Designing a nanobody against the ribonuclease P protein

Our target is the protein component of bacterial ribonuclease P: MLPKANRLQKEKEFERIFNAGRWGGGAFISLKYAKNEDGGRAKIGFMVGSKVAKSAVKRNAVKRKMREVVRLLNKKGKILGGLDIIFIAKPEILGKTYHEIEEDIKFALHKAKILK

Our starting binder is this nanobody, numbered straight along its chain: QVQLQESGGGLVQAGGSLRLSCAASGSISGSYFAGWYRQAPGKQREFVAISIGDLRFRAGSVKGRFTISRDNAKNTVYLQMNSLEPEDTAVYYCNVWDPDGTYWGQGTQVTVSA

This is the structural model for those sequences.
Amino acid sequence: MLPKANRLQKEKEFERIFNAGRWGGGAFISLKYAKNEDGGRAKIGFMVGSKVAKSAVKRNAVKRKMREVVRLLNKKGKILGGLDIIFIAKPEILGKTYHEIEEDIKFALHKAKILK
Amino acid sequence: QVQLQESGGGLVQAGGSLRLSCAASGSISGSYFAGWYRQAPGKQREFVAISIGDLRFRAGSVKGRFTISRDNAKNTVYLQMNSLEPEDTAVYYCNVWDPDGTYWGQGTQVTVSA
């Protein structure tokens, strides 16, 4: 689990990022990201829709893999501060391994100049 | 390359409804990311709604009144706008993202009279 200080949870937080943020992504994940209001710790959210999988169990498994990848990158200080980021799964993520998800997240973050 | 064309705007009285359409020309590969933004005169463009597969996210100011939907067979995205208020007056833009870039429509004017 991400630390509480790093979690996007409120609808208004998501709304702000969708309004002000930029798009990024890789092969099977997308990002929406914006400068945070206080210049503080990154707040991070994850979205997995039913087009990825109808089963809630499968959607949660995908979300858990994405969260763990990002948690470890954040713990190692690899994610640029001062940004809020929404990670969004595309349907192509279904069936991908943890390593494949890790590589695509790293690629997407690197391309967006968020990965240290 | 994708071109987007909005339609369905116009003049409507407060409390009325409009349905905006955004037709995409060309192929939209791999993505269901489509959204609507709006810009009133003298204001910054603001987020209205987005559809990511079956996920839908709406600005608080339009929650309960606007609904985004898609018809993938027609390569078209819709915005159903109900209970319109004068504050909804703006140019409405369709936005689509795919791996090749971000695409914007030219906009359609919505004017809500008191």
């Amino acid at each position: 689990m991400l630390p509480k200080a790093n979690r996007l949870q409120k609808e208004k937080e998501f709304e702000r990022i969708f309004n002000a943020g930029r798009w990024g992504g890789g092969a099977f994940i997308s990002l929406k990201y914006a400068k945070n209001e206080d210049g503080g710790r990154a707040k991070i959210g994850f979205m997995v829709g039913s087009k990825v999988a109808k089963s809630a169990v499968k959607r949660n498994a995908v979300k858990r893999k994405m969260r763990e990848v990002v948690r470890l990158l954040n713990k190692k200080g690899k994610i640029l501060g001062g940004l809020d980021i929404i990670f969004i799964a595309k349907p192509e993520i279904l069936g991908k391994t943890y390593h494949e998800i890790e590589e695509d997240i790293k690629f997407a973050l690197h391309k967006a100049k968020i990965l240290k | 390359q994708v071109q987007l064309q909005e339609s369905g705007g116009g003049l409507v009285q407060a409390g009325g409804s409009l349905r905006l359409s955004c037709a995409a020309s060309g192929s939209i590969s791999g993505s269901y990311f489509a959204g609507w933004y709006r810009q009133a005169p003298g204001k910054q463009r603001e987020f209205v709604a987005i559809s990511i597969g079956d996920l839908r996210f709406r600005a608080g100011s339009v929650k309960g009144r606007f609904t985004i939907s898609r018809d993938n067979a027609k390569n078209t995205v819709y915005l159903q706008m109900n209970s319109l208020e004068p504050e909804d007056t703006a140019v409405y833009y369709c936005n689509v993202w795919d791996p090749d870039g971000t695409y914007w429509g030219q906009g359609t004017q919505v004017t809500v009279s008191a």

Every structure I describe, and everything I call an effect on binding, is computed rather than measured.

We begin with F57A, which cuts a phenylalanine in the binder's CDR2 loop down to a methyl group. The starting design has no reliable pose on the target, so I can't say what F57 touches. Computationally, the binder carrying F57A binds less favorably than the start, which remains the running best. The variant's pose is uncertain too, leaving no contacts to explain the loss.

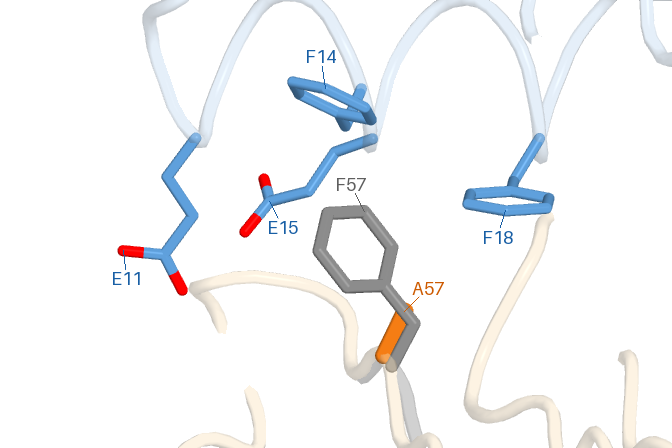
Binder change F57A, with the old side chain gray, the new one orange, and target residues E11, F14, E15 and F18 blue. Throughout, dashed lines are the polar contacts of just the one model drawn; the text goes by what most predictions agree on, which may be fewer bonds.

Next, F57H puts a smaller, more polar ring at the same position. Going by the prediction, my guess is that F57H weakens binding. The binder still has no clear placement, but histidine's ring is apparently no substitute for phenylalanine's.

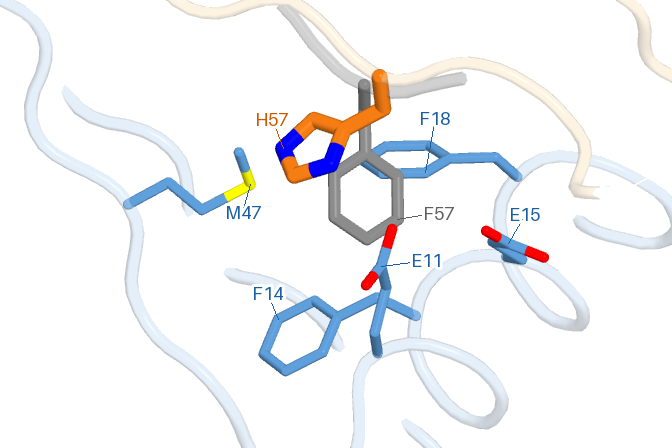
Binder change F57H, with target residues E11, F14, E15, F18 and M47.

Now take I52H and F57N in CDR2 together with W97G in CDR3, replacing three hydrophobic side chains whose partners are unknown. This variant is predicted to be a weaker binder than the running best. With simultaneous changes and no trustworthy structure, we can't assign the blame.

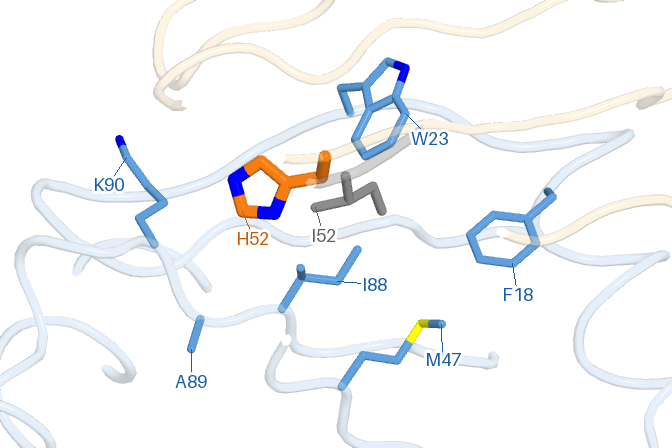
Binder change I52H, with target residues including F18, W23, M47, I88 and K90.

F57D trades the CDR2 phenylalanine for a short, negatively charged side chain. Assuming the binder acquires F57D, the complex is expected to be less stable. Again the pose is unresolved, though alanine, histidine and aspartate together suggest that position 57 prefers something large and hydrophobic.

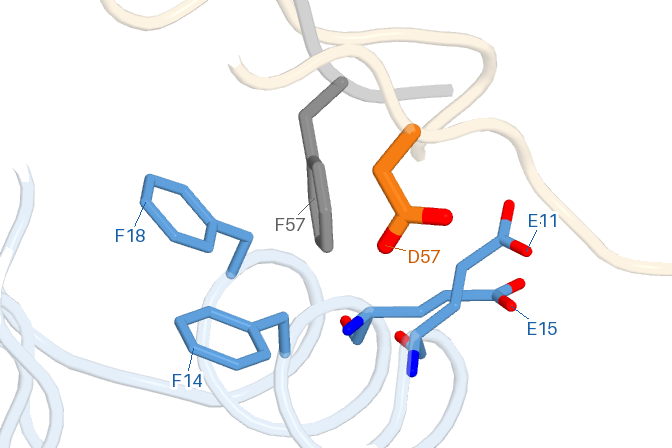
Binder change F57D, with target residues E11, F14, E15 and F18.

Elsewhere in CDR2, I50S swaps an isoleucine, its contacts also unknown, for a small polar serine. Computationally, this binder compares unfavorably with the running best. Lost hydrophobic bulk may be the reason, but there is no dependable pose to check that against.

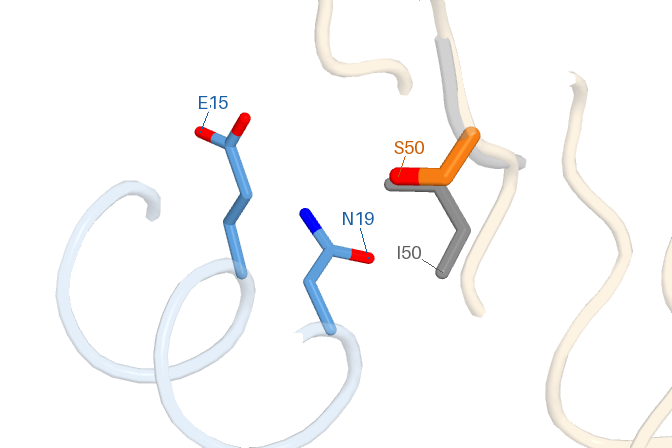
Binder change I50S, with the old binder laid onto the new pose and target residues E15 and N19.

The next variant combines D54Y in CDR2 with W97I and T102M in CDR3, all at positions we can't place against the target. My guess, from the computation, is that the combination weakens binding. No clear interface emerges, and the three effects can't be separated.

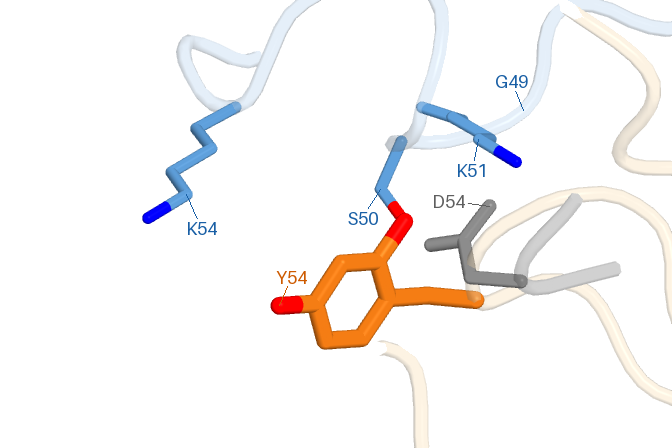
Binder change D54Y, with target residues G49, S50, K51 and K54.

Moving to CDR1, F33V replaces an aromatic ring with a small branched side chain. The F33V variant is predicted to be about the same as the running best in binding, and it isn't kept. Since neither design has a settled pose, this says little about what a well-formed interface would need here.

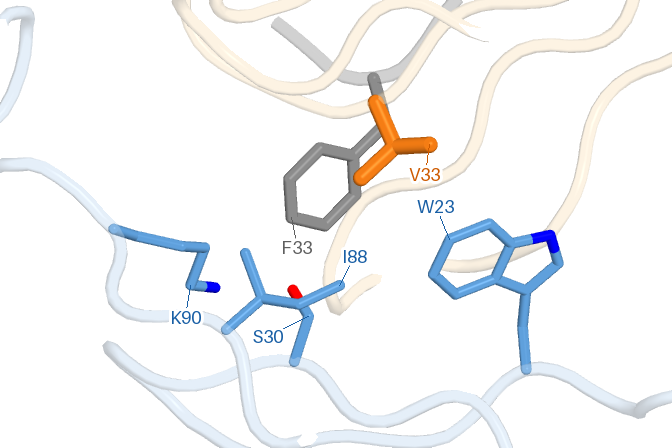
Binder change F33V, with target residues W23, S30, I88 and K90.

F33W enlarges that same ring, and comes with L55N and A59Y in CDR2. If the binder acquires all three, the modelled complex will be less stable. The placement remains too doubtful to tell us why.

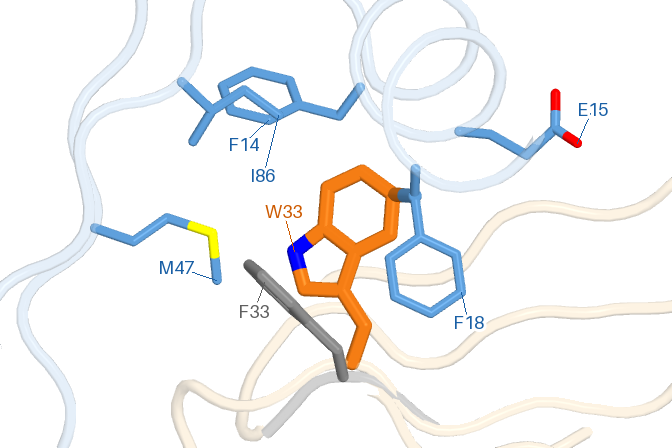
Binder change F33W, with the old binder laid onto the new pose and target residues F14, E15, F18, M47 and I86.

G53K adds a long, positively charged side chain at a CDR2 glycine with no known partner. In the calculation, the binder carrying G53K binds less favorably than the running best, still our starting sequence. Perhaps the loop needs glycine's flexibility, though without a credible pose that is speculation.

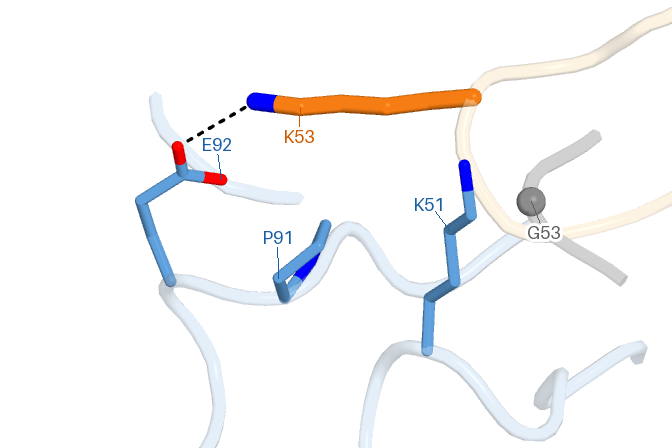
Binder change G53K, with target residues K51, P91 and E92.

One position earlier, I52M exchanges a branched isoleucine, likewise unplaced, for a longer and more flexible methionine. On the model's evidence, my guess is that I52M strengthens binding, and it becomes the running best. We now have a pose worth reading, in which M52 rests against the target's K90. Lysine has a long hydrocarbon stem beneath its charge, and methionine may fit along it more easily than isoleucine can.

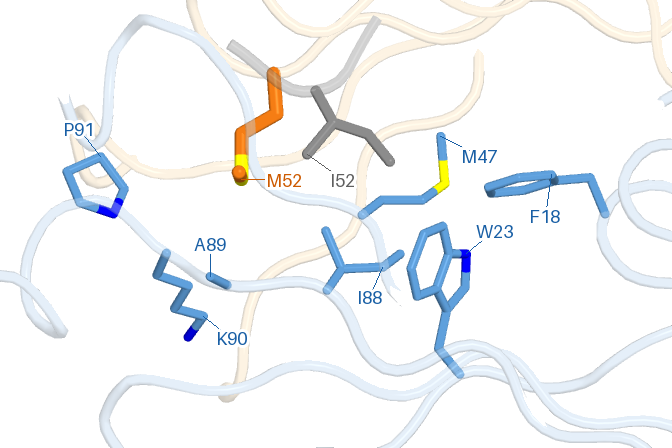
Binder change I52M, with target residues including I88, K90 and P91.

With M52 in place, F33Y adds a hydroxyl to the binder's F33, which lies against the target's W23, S30 and I88. The F33Y variant is predicted to be a weaker binder than the running best. The pose becomes uncertain again. Possibly this largely hydrophobic spot has no room or hydrogen-bonding partner for the hydroxyl.

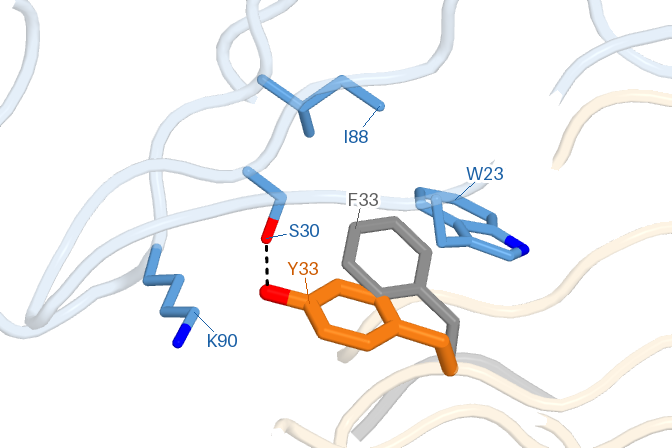
Binder change F33Y, with target residues W23, S30, I88 and K90.

In CDR3, W97Y replaces a tryptophan that contacts the target's W23, G24 and S30. Assuming the binder acquires W97Y, the complex is predicted to be more stable, so we carry it forward. Y97 leaves S30 but stays against W23 and G24, and makes a hydrogen bond to the G24 backbone. Meanwhile the target's K90 loses contact with the binder's P99 and gains a hydrogen bond to the backbone of the binder's S31. Tyrosine probably suits this strand because it offers both a ring for packing and a hydroxyl for the exposed backbone.

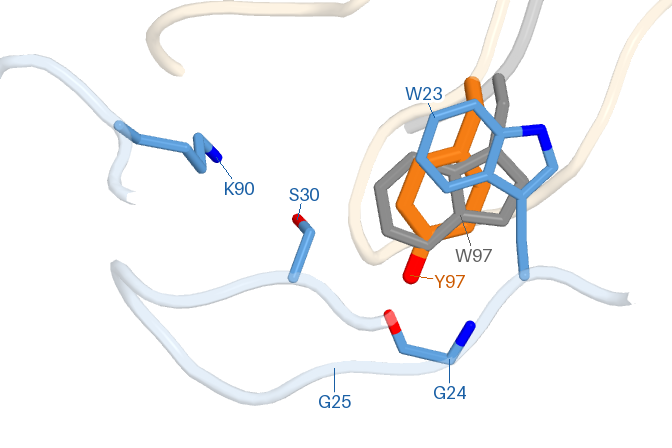
Binder change W97Y, with target residues W23, G24, G25, S30 and K90.

Now consider S31N in CDR1 with D54G and L55M in CDR2. Beforehand, S31 forms hydrogen bonds with the target's K90 and E92, D54 only grazes its G49, and L55 leans on its M47 and G49. Computationally, the binder carrying all three binds more favorably than the running best, and takes its place.

N31 packs against the target's P91 and keeps a hydrogen bond to E92, M55 sits against the target's M47 and I88, and G54 brushes the target loop from G49 to K51. The binder's G53 also gains a backbone-to-backbone hydrogen bond with K51. Perhaps a second glycine lets CDR2 settle against that loop, but no single change can be given the credit.

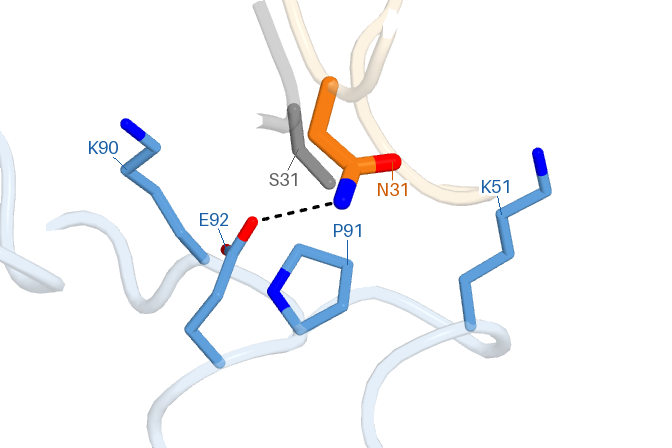
Binder change S31N, with target residues K51, K90, P91 and E92.

On that design we try N31D, F33T and I50F. On the target, N31 meets P91 and E92, F33 covers W23, S30 and I88, and I50 touches F18 and W23. From the prediction, my guess is that this set weakens binding greatly. D31 loses the hydrogen bond to E92 and only skims K51 and P91, while T33 retains just W23. F50 adds a contact with M47, and the binder's M52 and M55 shift partners, losing P91 and I88 respectively. Repulsion between D31 and E92, a gap left by the missing ring, and crowding by F50 are all plausible causes that this variant can't distinguish.

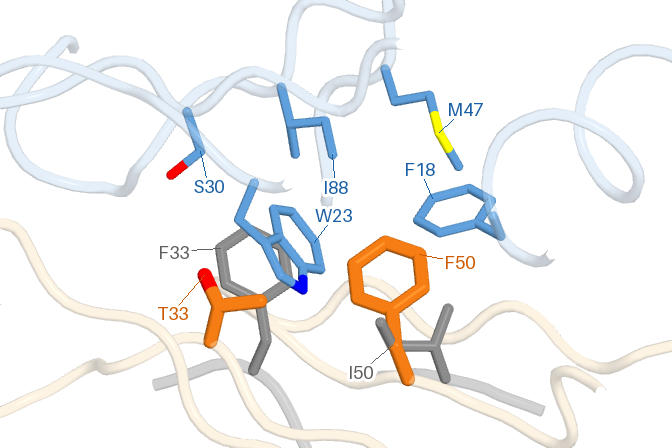
Binder changes I50F and F33T, with target residues F18, W23, S30, M47 and I88.

Next is F57L. In the running best, the binder's F57 lies along a target helix, touching E11, F14, E15 and F18, and also reaches the strand residue M47. The F57L variant is predicted to be a far weaker binder. Leucine holds on to F18 alone, and the binder's M52 slips off the target's P91. I infer that being hydrophobic isn't enough, and that it takes a broad, flat ring to span this patch.

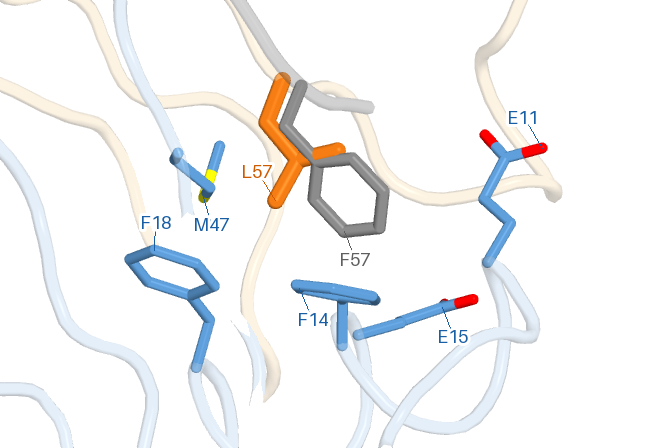
Binder change F57L, with target residues E11, F14, E15, F18 and M47.

Y97F removes only the hydroxyl from the binder's Y97, which rests on the target's W23. Should the binder acquire Y97F, the complex is expected to be much less stable. F97 still touches W23, so the contacts don't explain the drop. I suspect the hydroxyl's bond to the target's G24 backbone matters, but cautiously: we saw it when tyrosine arrived, yet it is absent from the model of the current running best.

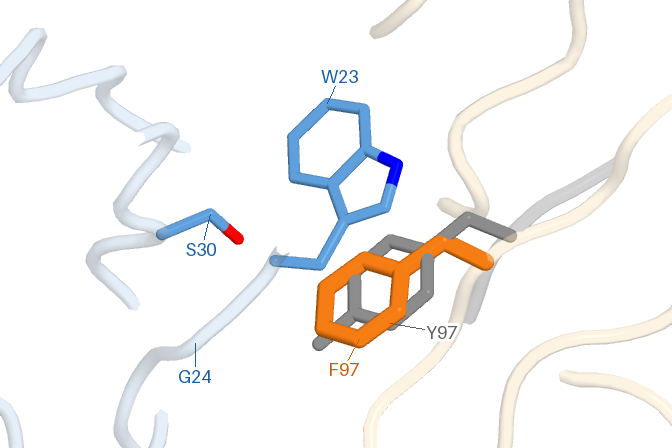
Binder change Y97F, with target residues W23, G24 and S30.

Further along CDR3, T102E replaces a threonine that scarcely reaches the target's W23. Computationally, the binder carrying T102E compares favorably with the running best, and the change is kept. E102 now packs against W23, probably because its longer stem can lie along the ring. It forms no salt bridge, so the contacts give us no reason to credit its charge.

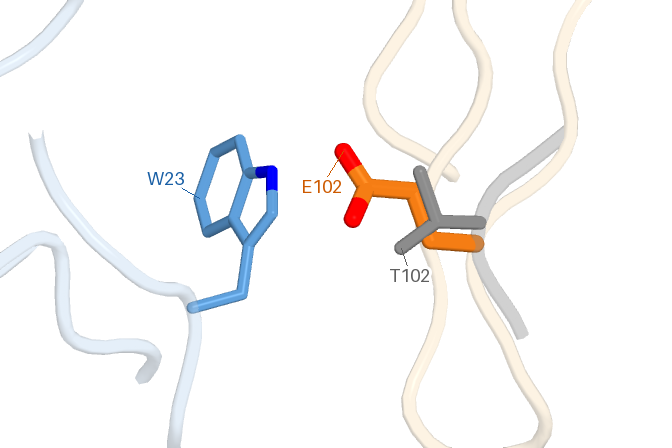
Binder change T102E, with target residue W23.

With E102 present, we revisit F57L, the phenylalanine still touching the target's E11, F14, E15, F18 and M47. My guess, following the computation, is that F57L weakens binding severely. Leucine reaches only F14 and F18. Neighboring contacts rearrange too: some are gained, but the binder's M52, M55 and A59 lose the target's K90, I88 and E15 respectively. Once more, the smaller side chain seems unable to cover the helix.

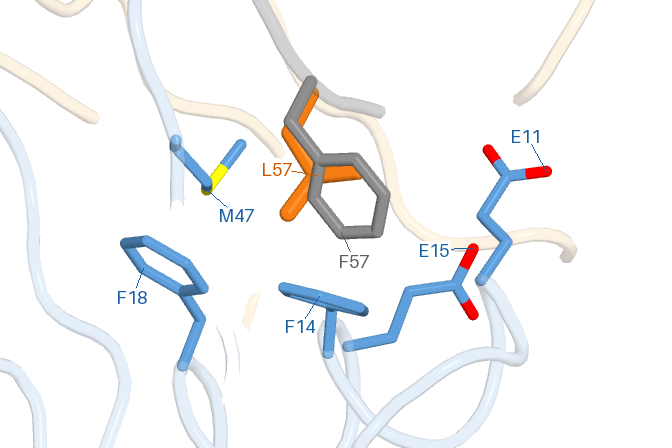
Binder change F57L in the E102 background, with target residues E11, F14, E15, F18 and M47.

The best design overall therefore carries S31N, I52M, D54G, L55M, W97Y and T102E. It is predicted to bind far better than the start, with a confidently modelled interface, and this is its sequence: QVQLQESGGGLVQAGGSLRLSCAASGSISGNYFAGWYRQAPGKQREFVAISMGGMRFRAGSVKGRFTISRDNAKNTVYLQMNSLEPEDTAVYYCNVYDPDGEYWGQGTQVTVSA

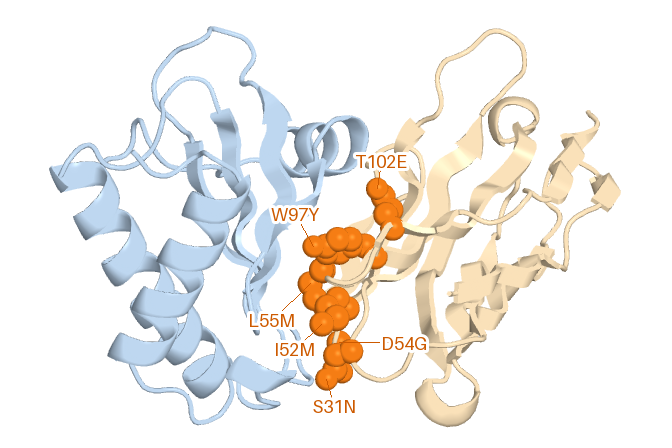
The whole final complex, with the target pale blue, the binder pale orange, and side chains that differ from the start as orange spheres.

So what does this target want? The predictions favor a binder that covers the hydrophobic surface formed by the target's F14, F18, W23, M47 and I88. That means phenylalanine at binder position 57 against the helix, and tyrosine at 97, with its ring on W23 and its hydroxyl available to the G24 backbone. The binder's F33, I50 and M55 fill in between, while longer side chains are favored at 52 and 102, where methionine reaches the target's K90 and P91 and glutamate reaches its W23.

Polar contacts surround that core. The binder's N31 forms hydrogen bonds with the target's K90 and E92, and its G53, next to G54, pairs with the backbone of S50 and K51, though the changes at 31, 54 and 55 are supported only as a group. In the binder's untested framework, Y37, F47 and G60 form hydrogen bonds with the target helix, and K63 makes a salt bridge to its E11.

The predictions argue against smaller or more polar residues at binder position 57, removing the hydroxyl at 97, or adding one to the ring at 33. With less structural support, they also discourage serine at 50 and lysine at 53. Above all, they favor keeping the aromatic packing intact and placing polar groups where the target offers them a partner.